The starting design is a 63-residue helical minibinder that sits with its second and third helices, and the loop between them, against a bacterial SiaC family regulatory phosphoprotein domain-containing protein.

Target sequence: MKSLHIEADDDTPKVYLDPDAGIFLLEGKSLPENAFDFYEPILKWVEAFFNSENTTQKTAVNFNLDYFNTASSKQIAKLLKIIENSPASETVTVKWHYDEEDTDMLKAGKRYGKLIKIHFEFIENPEED

Starting binder: SEERRREVAQRLKRWLARGADKQTLMDVYLMFLHEHDDEADLSPEEQETYANAEAVFDRMDRQ

Backbone model:
Amino acid sequence: MKSLHIEADDDTPKVYLDPDAGIFLLEGKSLPENAFDFYEPILKWVEAFFNSENTTQKTAVNFNLDYFNTASSKQIAKLLKIIENSPASETVTVKWHYDEEDTDMLKAGKRYGKLIKIHFEFIENPEED
Amino acid sequence: SEERRREVAQRLKRWLARGADKQTLMDVYLMFLHEHDDEADLSPEEQETYANAEAVFDRMDRQ
Repeated sequence: MKSLHIEADDDTPKVYLDPDAGIFLLEGKSLPENAFDFYEPILKWVEAFFNSENTTQKTAVNFNLDYFNTASSKQIAKLLKIIENSPASETVTVKWHYDEEDTDMLKAGKRYGKLIKIHFEFIENPEED
Repeated sequence: SEERRREVAQRLKRWLARGADKQTLMDVYLMFLHEHDDEADLSPEEQETYANAEAVFDRMDRQ
């Protein structure tokens, strides 16, 4: 299955969904003008990949977001529900990254962790020295 | 379950009517989305509650 690579833009995150490289990452700021349009190909990719025959190996899906608006919050919940409803639900770990002292980002990740029956790890980004 | 779906939808409706803060609304809104597979499964009342929630979040995002 072909990878999905989206480069970061001013208000949209970098998206690297690359099984051959072992990289599953959304990173940066998520403030798309139309969150449905931005996330639609991502949701379709995630549904196709995690429901395929070859998705039983352990996989880490990384979220390293600086900020995301409420429209993006809906799309992220849909993405996570797709994985939860797939055969990969017991083999995926969501790695939710947050900066030190960003209590809002940690709280957002904990909200998803309580809602979605997938293993979550909450990873504090190193602080800048 | 169908009972849980109705309970969550009623909770969202009540918090919207009360003008709850963004964090409270987001908690219940995401529970609502999780309990319903897609918009086509929503009753007319649930569709209205969903549309109202979307409008509230749009206003909060603009502020």

The site is mostly helical and rich in positive charge. From binder helix 2, Q23, M26, D27 and L30 gather around target R111, while L33 rests on target K74 and H34 meets target K81, E84 and L115. In the binder's loop, D37 and E39 form salt bridges with target K81 and K74, respectively. Helix 3 brings Y50 and E54 to target K74, and F57 and D61 to target T70. All structures and binding effects here are inferred by computation, not observed experimentally.

## Round 1: Y50E

The Y50E variant is predicted to bind far more weakly than the start. Binder Y50 lies against target K74 and hydrogen-bonds to it, whereas the variant cannot be placed reliably. Glutamate could in principle pair with lysine, so charge apparently cannot replace the reach and surface of the ring.

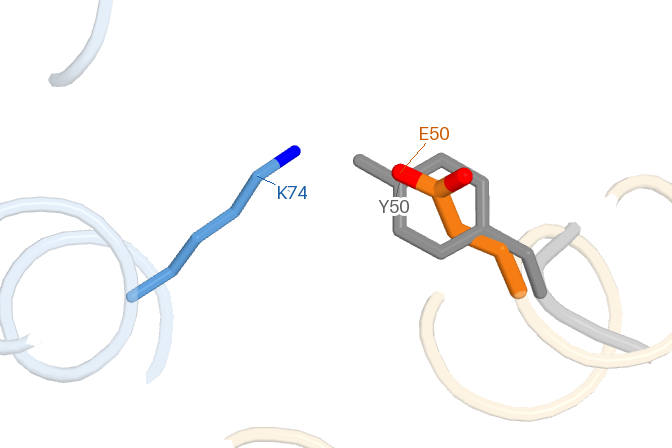
Y50E near target K74, with the variant overlaid on the earlier pose, the old side chain gray, the new one orange and target residues blue. Here and below, any dashes link polar atoms that lie close in one sampled model; some don't hold up in repeat predictions, and the text doesn't count them.

## Round 2: D61A

With D61A, computed binding drops sharply. Binder D61 touches target N69 and T70 and hydrogen-bonds to both the backbone and side chain of T70. Alanine's methyl group can make neither bond, which may be why no dependable binding position emerges.

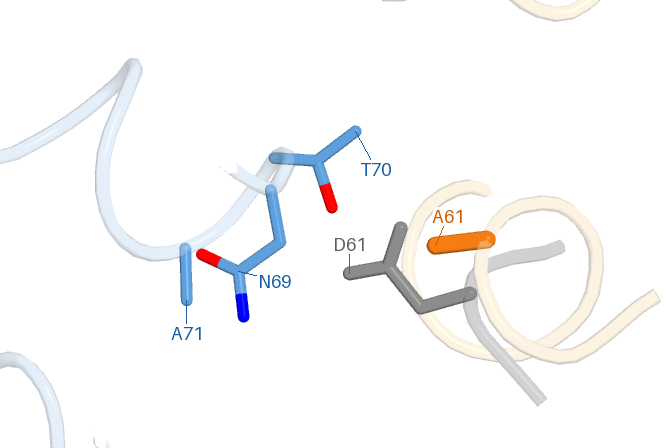
D61A overlaid on the earlier pose, beside target N69, T70 and A71.

## Round 3: F57L

F57L is expected to help a great deal, and this variant becomes the working design. Leucine rests against target T70 from helix 3, as phenylalanine does. Around it, binder Y29 gains contact with T70 and D61 gains a backbone hydrogen bond with target Y67, while M26 loses its packing against target S73 and D61 its packing against T70. The smaller side chain may let both helices settle more comfortably around the threonine.

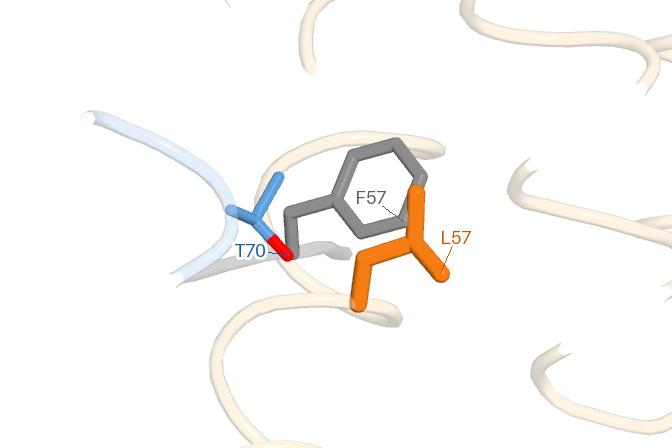
F57L next to target T70.

## Round 4: H36D and E54D

Together, H36D and E54D are predicted to be strongly deleterious. In the working design, loop residue H36 has a backbone hydrogen bond to target K81, and E54 a salt bridge to target K74. The variant's placement is uncertain. A shorter acid at 54 may struggle to reach the lysine, but either swap could be responsible.

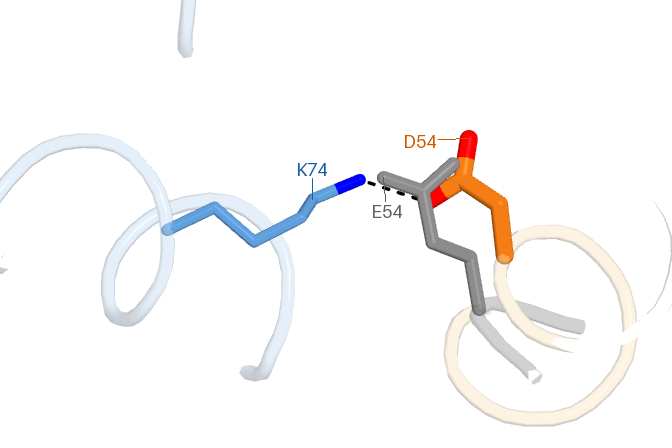
E54D with target K74.

## Round 5: M26L

M26L is inferior by the score. Methionine spans target T70 and R111 from helix 2, while leucine keeps only R111, and binder Y50 also loses its hydrogen bond to target K74. The shorter, branched side chain probably fits this space less well.

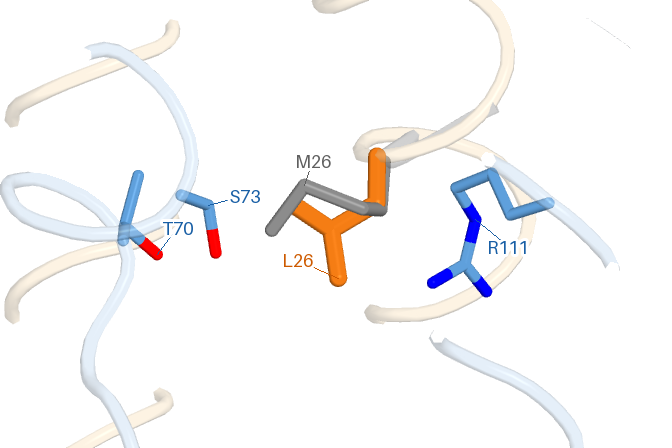
M26L among target T70, S73 and R111.

## Round 6: Q23Y

Computed binding goes down with Q23Y. Glutamine on helix 2 hydrogen-bonds to target R111, which tyrosine only grazes. Binder M26 and D27 gain some packing, but D61 loses its backbone bond with target Y67. The extra packing seemingly does not repay the lost polar contacts.

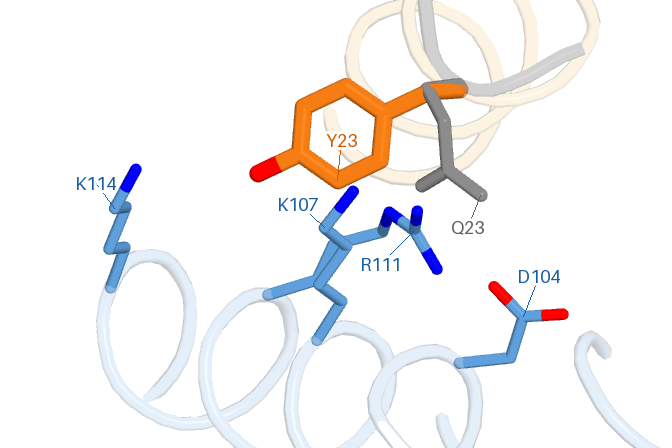
Q23Y with target D104, K107, R111 and K114.

## Round 7: D27I and Y29V

Combining D27I and Y29V is expected to hurt badly. Before these helix 2 swaps, D27 forms a salt bridge with target R111 and Y29 leans on target T70; afterward there is no trustworthy model of the complex. Isoleucine removes the charge and valine has much less reach than tyrosine, but their effects cannot be separated.

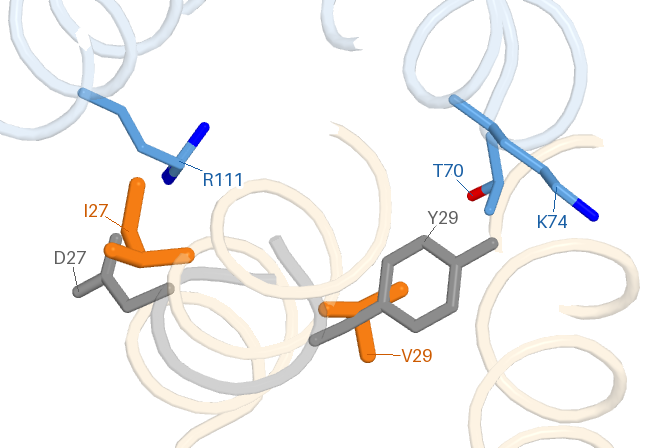
D27I and Y29V overlaid on the earlier pose, with target T70, K74 and R111.

## Round 8: D61Y

With D61Y, the binder is predicted to bind much more weakly. The aspartate's contacts with target Y67, N69 and T70 give way to an uncertain placement. Since a small side chain and a large one both fare poorly here, the compact, hydrogen-bonding carboxylate is probably what matters.

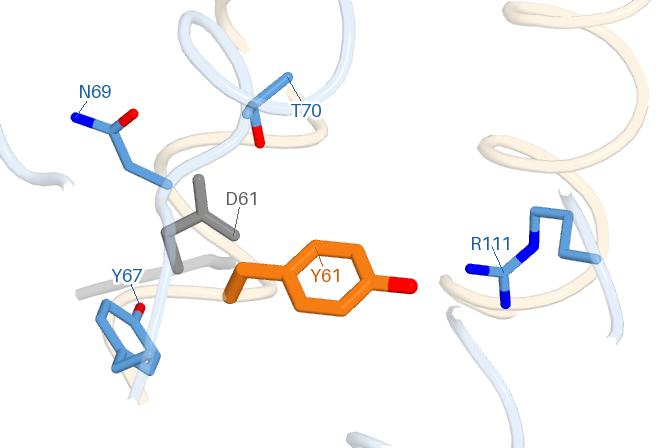
D61Y with target Y67, N69, T70 and R111.

## Round 9: L33A

L33A is predicted to be deleterious. Leucine on helix 2 lies against target K74, which alanine hardly reaches. Binder Y29, L30 and D58 pick up contacts, but M26 leaves target T70, and H36 and Y50 lose their hydrogen bonds to the target. Lysine has a long hydrocarbon stem, and covering it is likely leucine's contribution.

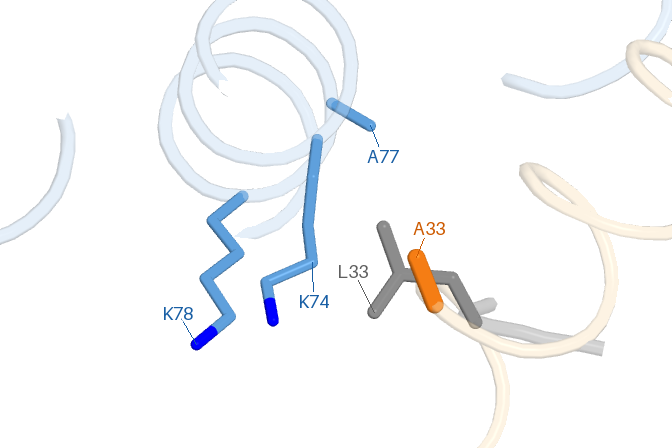
L33A facing target K74, A77 and K78.

## Round 10: M31Q

M31Q is predicted to be neutral, so the working design keeps methionine. Either side chain merely brushes target L115 from helix 2, suggesting a tolerant position at the rim. Elsewhere, binder M26 gains contact with target S73 and D61 loses its bond with target Y67.

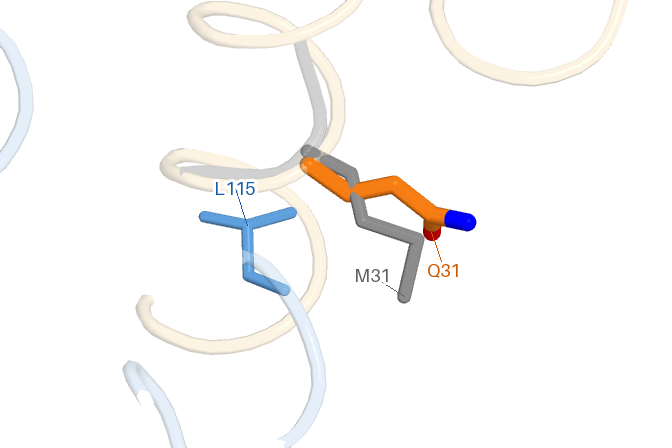
M31Q beside target L115.

## Round 11: H34N

The H34N swap lowers computed binding. Histidine on helix 2 contacts target K81 and L115, hydrogen-bonds to target E84, and bonds to K81 through its backbone. Asparagine only skims target K81, L115 and I116. Binder L33 takes up a backbone bond to K81, while Y50 loses its bond to target K74. The ring appears to combine bulk and polarity in a way the smaller amide cannot.

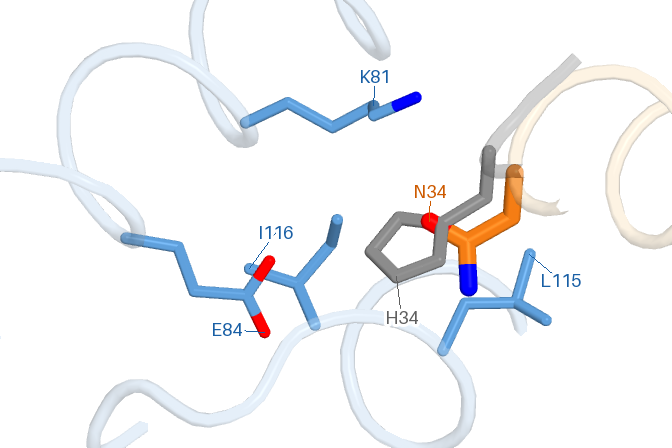
H34N with target K81, E84, L115 and I116.

## Round 12: L57P

By the score, L57P is far inferior. Binder L57 sits against target T70, but the proline variant has no well-defined place on the target. Proline lacks the backbone NH that helical hydrogen bonding needs, so it plausibly distorts helix 3, which also carries E54 and D61.

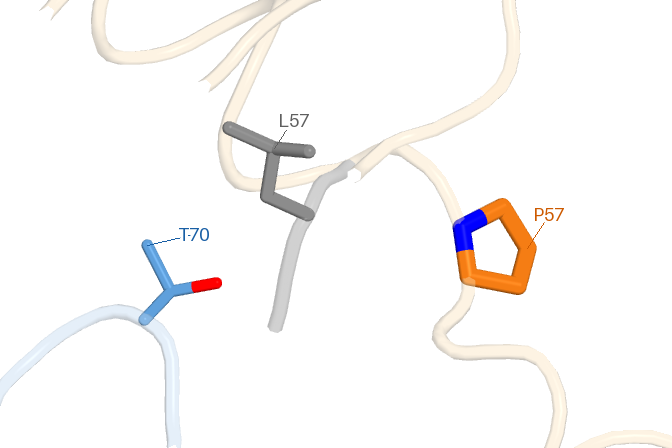
L57P overlaid on the earlier pose, next to target T70.

## Round 13: M26Y

M26Y is expected to hurt severely. Binder M26 fits against target T70 and R111, whereas the variant's position is too uncertain to assign contacts. A broad, rigid ring may be hard to accommodate where a flexible chain fits.

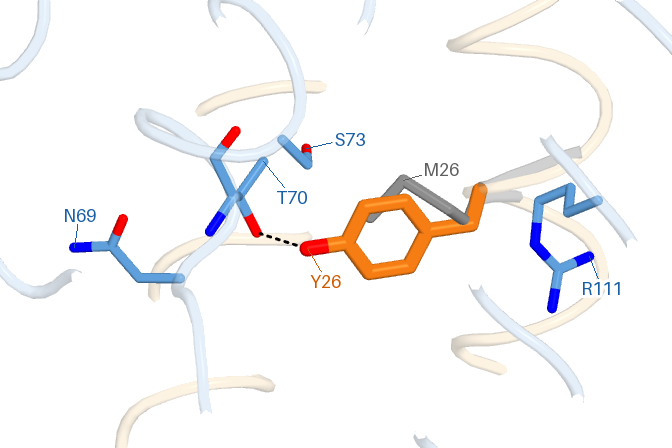
M26Y with target N69, T70, S73 and R111.

## Round 14: W15A and Q23D

The variant with W15A and Q23D is predicted to bind more tightly, and both swaps enter the working design. Position 15, on binder helix 1, has no consistent target contact before or after. At 23, a hydrogen bond to target R111 becomes salt bridges to target K107 and R111, plus packing against K107. Binder H36 and D61 lose their backbone bonds with target K81 and Y67, and Y50 its packing against target K74. Charge pairing is a reasonable explanation for the gain, though neither swap is tested alone.

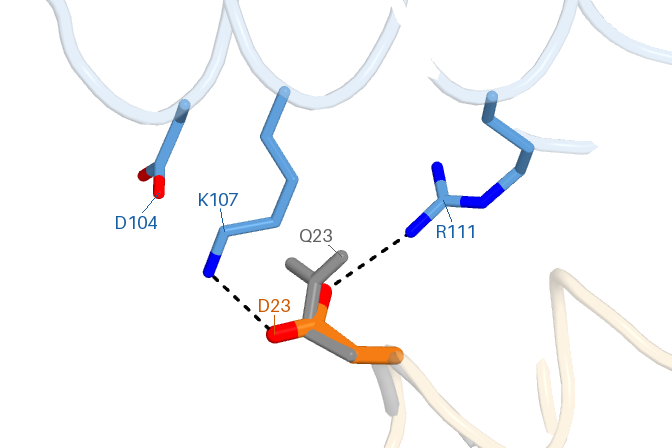
Q23D with target D104, K107 and R111.

## Round 15: M26F

Computed binding falls steeply with M26F. Binder M26 now touches target T70, S73 and R111, and phenylalanine keeps S73 and R111 but loses T70. This ring has no hydroxyl, which points to aromatic shape as a difficulty shared with tyrosine.

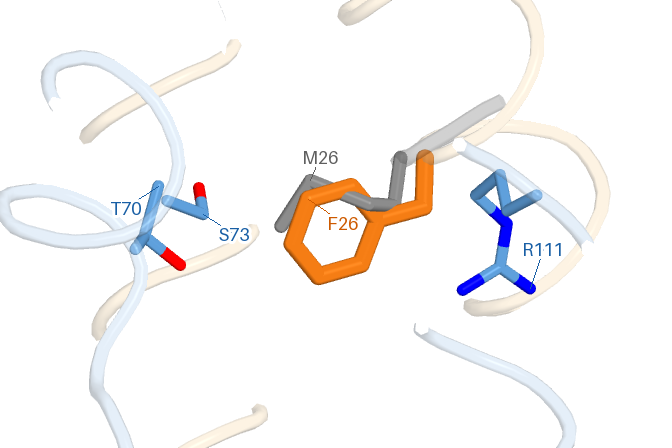
M26F among target T70, S73 and R111.

## Round 16: H36V

H36V is predicted to be beneficial and is carried forward. The binder's loop histidine has only marginal contact with target K81 at this stage, and with valine the backbone hydrogen bond to K81 returns. Because the bond comes from the main chain, valine may act indirectly by favoring a suitable loop shape.

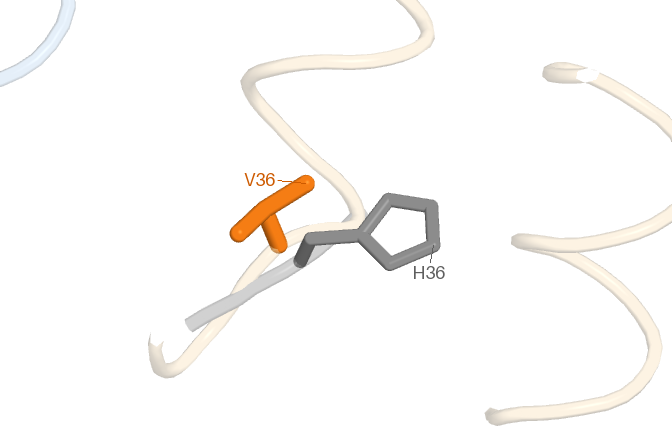
H36V, with no target residue near enough to be drawn.

## Round 17: M26Y

On the updated working design, M26Y is again predicted to be strongly deleterious. This time the binder's tyrosine keeps methionine's contacts with target T70 and R111 and adds hydrogen bonds to the backbone and side chain of T70, while binder Y29 also gains contact there. These contacts do not explain the result, although strain from fitting the ring is possible.

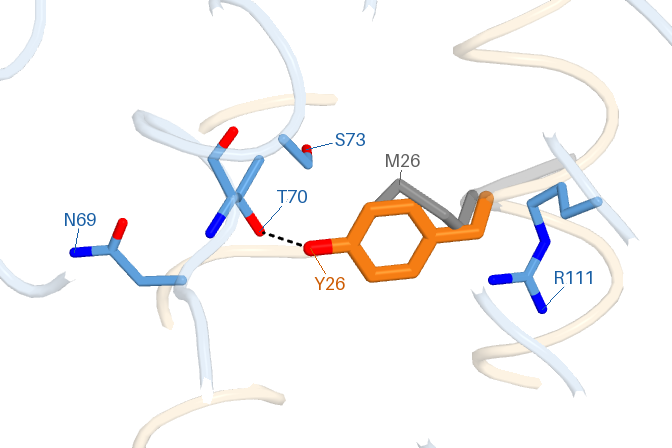
M26Y beside target N69, T70, S73 and R111.

## Round 18: L57H

The L57H variant is predicted to bind far more weakly. Both side chains rest against target T70 from helix 3, so the contacts alone give no reason. As phenylalanine also trails leucine, this spot may suit an aliphatic side chain better than a flat ring, and burying a polar histidine could add a cost.

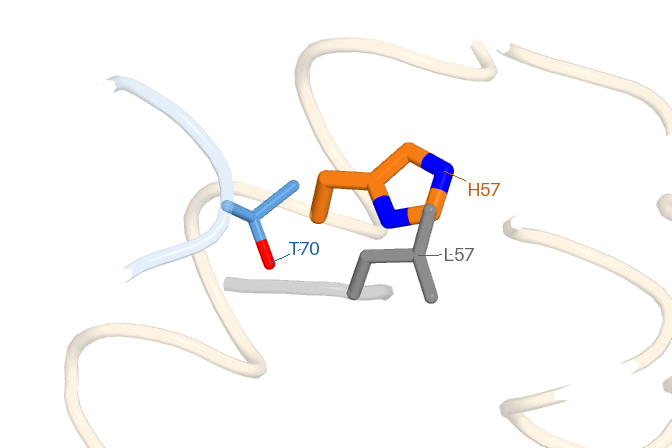
L57H next to target T70.

## What the predictions favor

The best design overall carries W15A, Q23D, H36V and F57L, has a confidently modelled interface, and is predicted to bind far more tightly than the start.

Final binder: SEERRREVAQRLKRALARGADKDTLMDVYLMFLHEVDDEADLSPEEQETYANAEAVLDRMDRQ

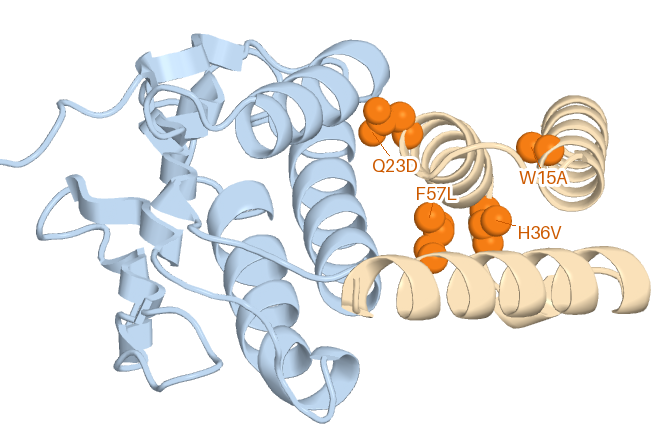
The final complex, with the target pale blue, the binder pale orange and side chains that differ from the start as orange spheres.

The predictions favor a binder that meets this basic surface with acids: D23 at target K107 and R111, D27 at R111, D37 at K81, and E39 and E54 at K74. That pattern rests on modelled contacts and paired swaps, with D37 and E39 untested. The evidence is more direct for aspartate at binder position 61, which hydrogen-bonds to target T70 and tolerates neither alanine nor tyrosine.

Between the charges, shape counts. On the binder, the preferences are flexible methionine at 26 and leucine at 57 around target T70, leucine at 33 and tyrosine at 50 against target K74, and histidine at 34 reaching target E84 and L115. Valine suits loop position 36, while peripheral position 31 accepts methionine or glutamine.

The predictions disfavor rings at binder positions 26 and 57, leucine at 26, proline at 57, tyrosine at 23 and smaller side chains at 33 and 34. They also argue against adding acid wherever a lysine is close: beside target K74, binder position 50 is expected to do much better with tyrosine than with glutamate.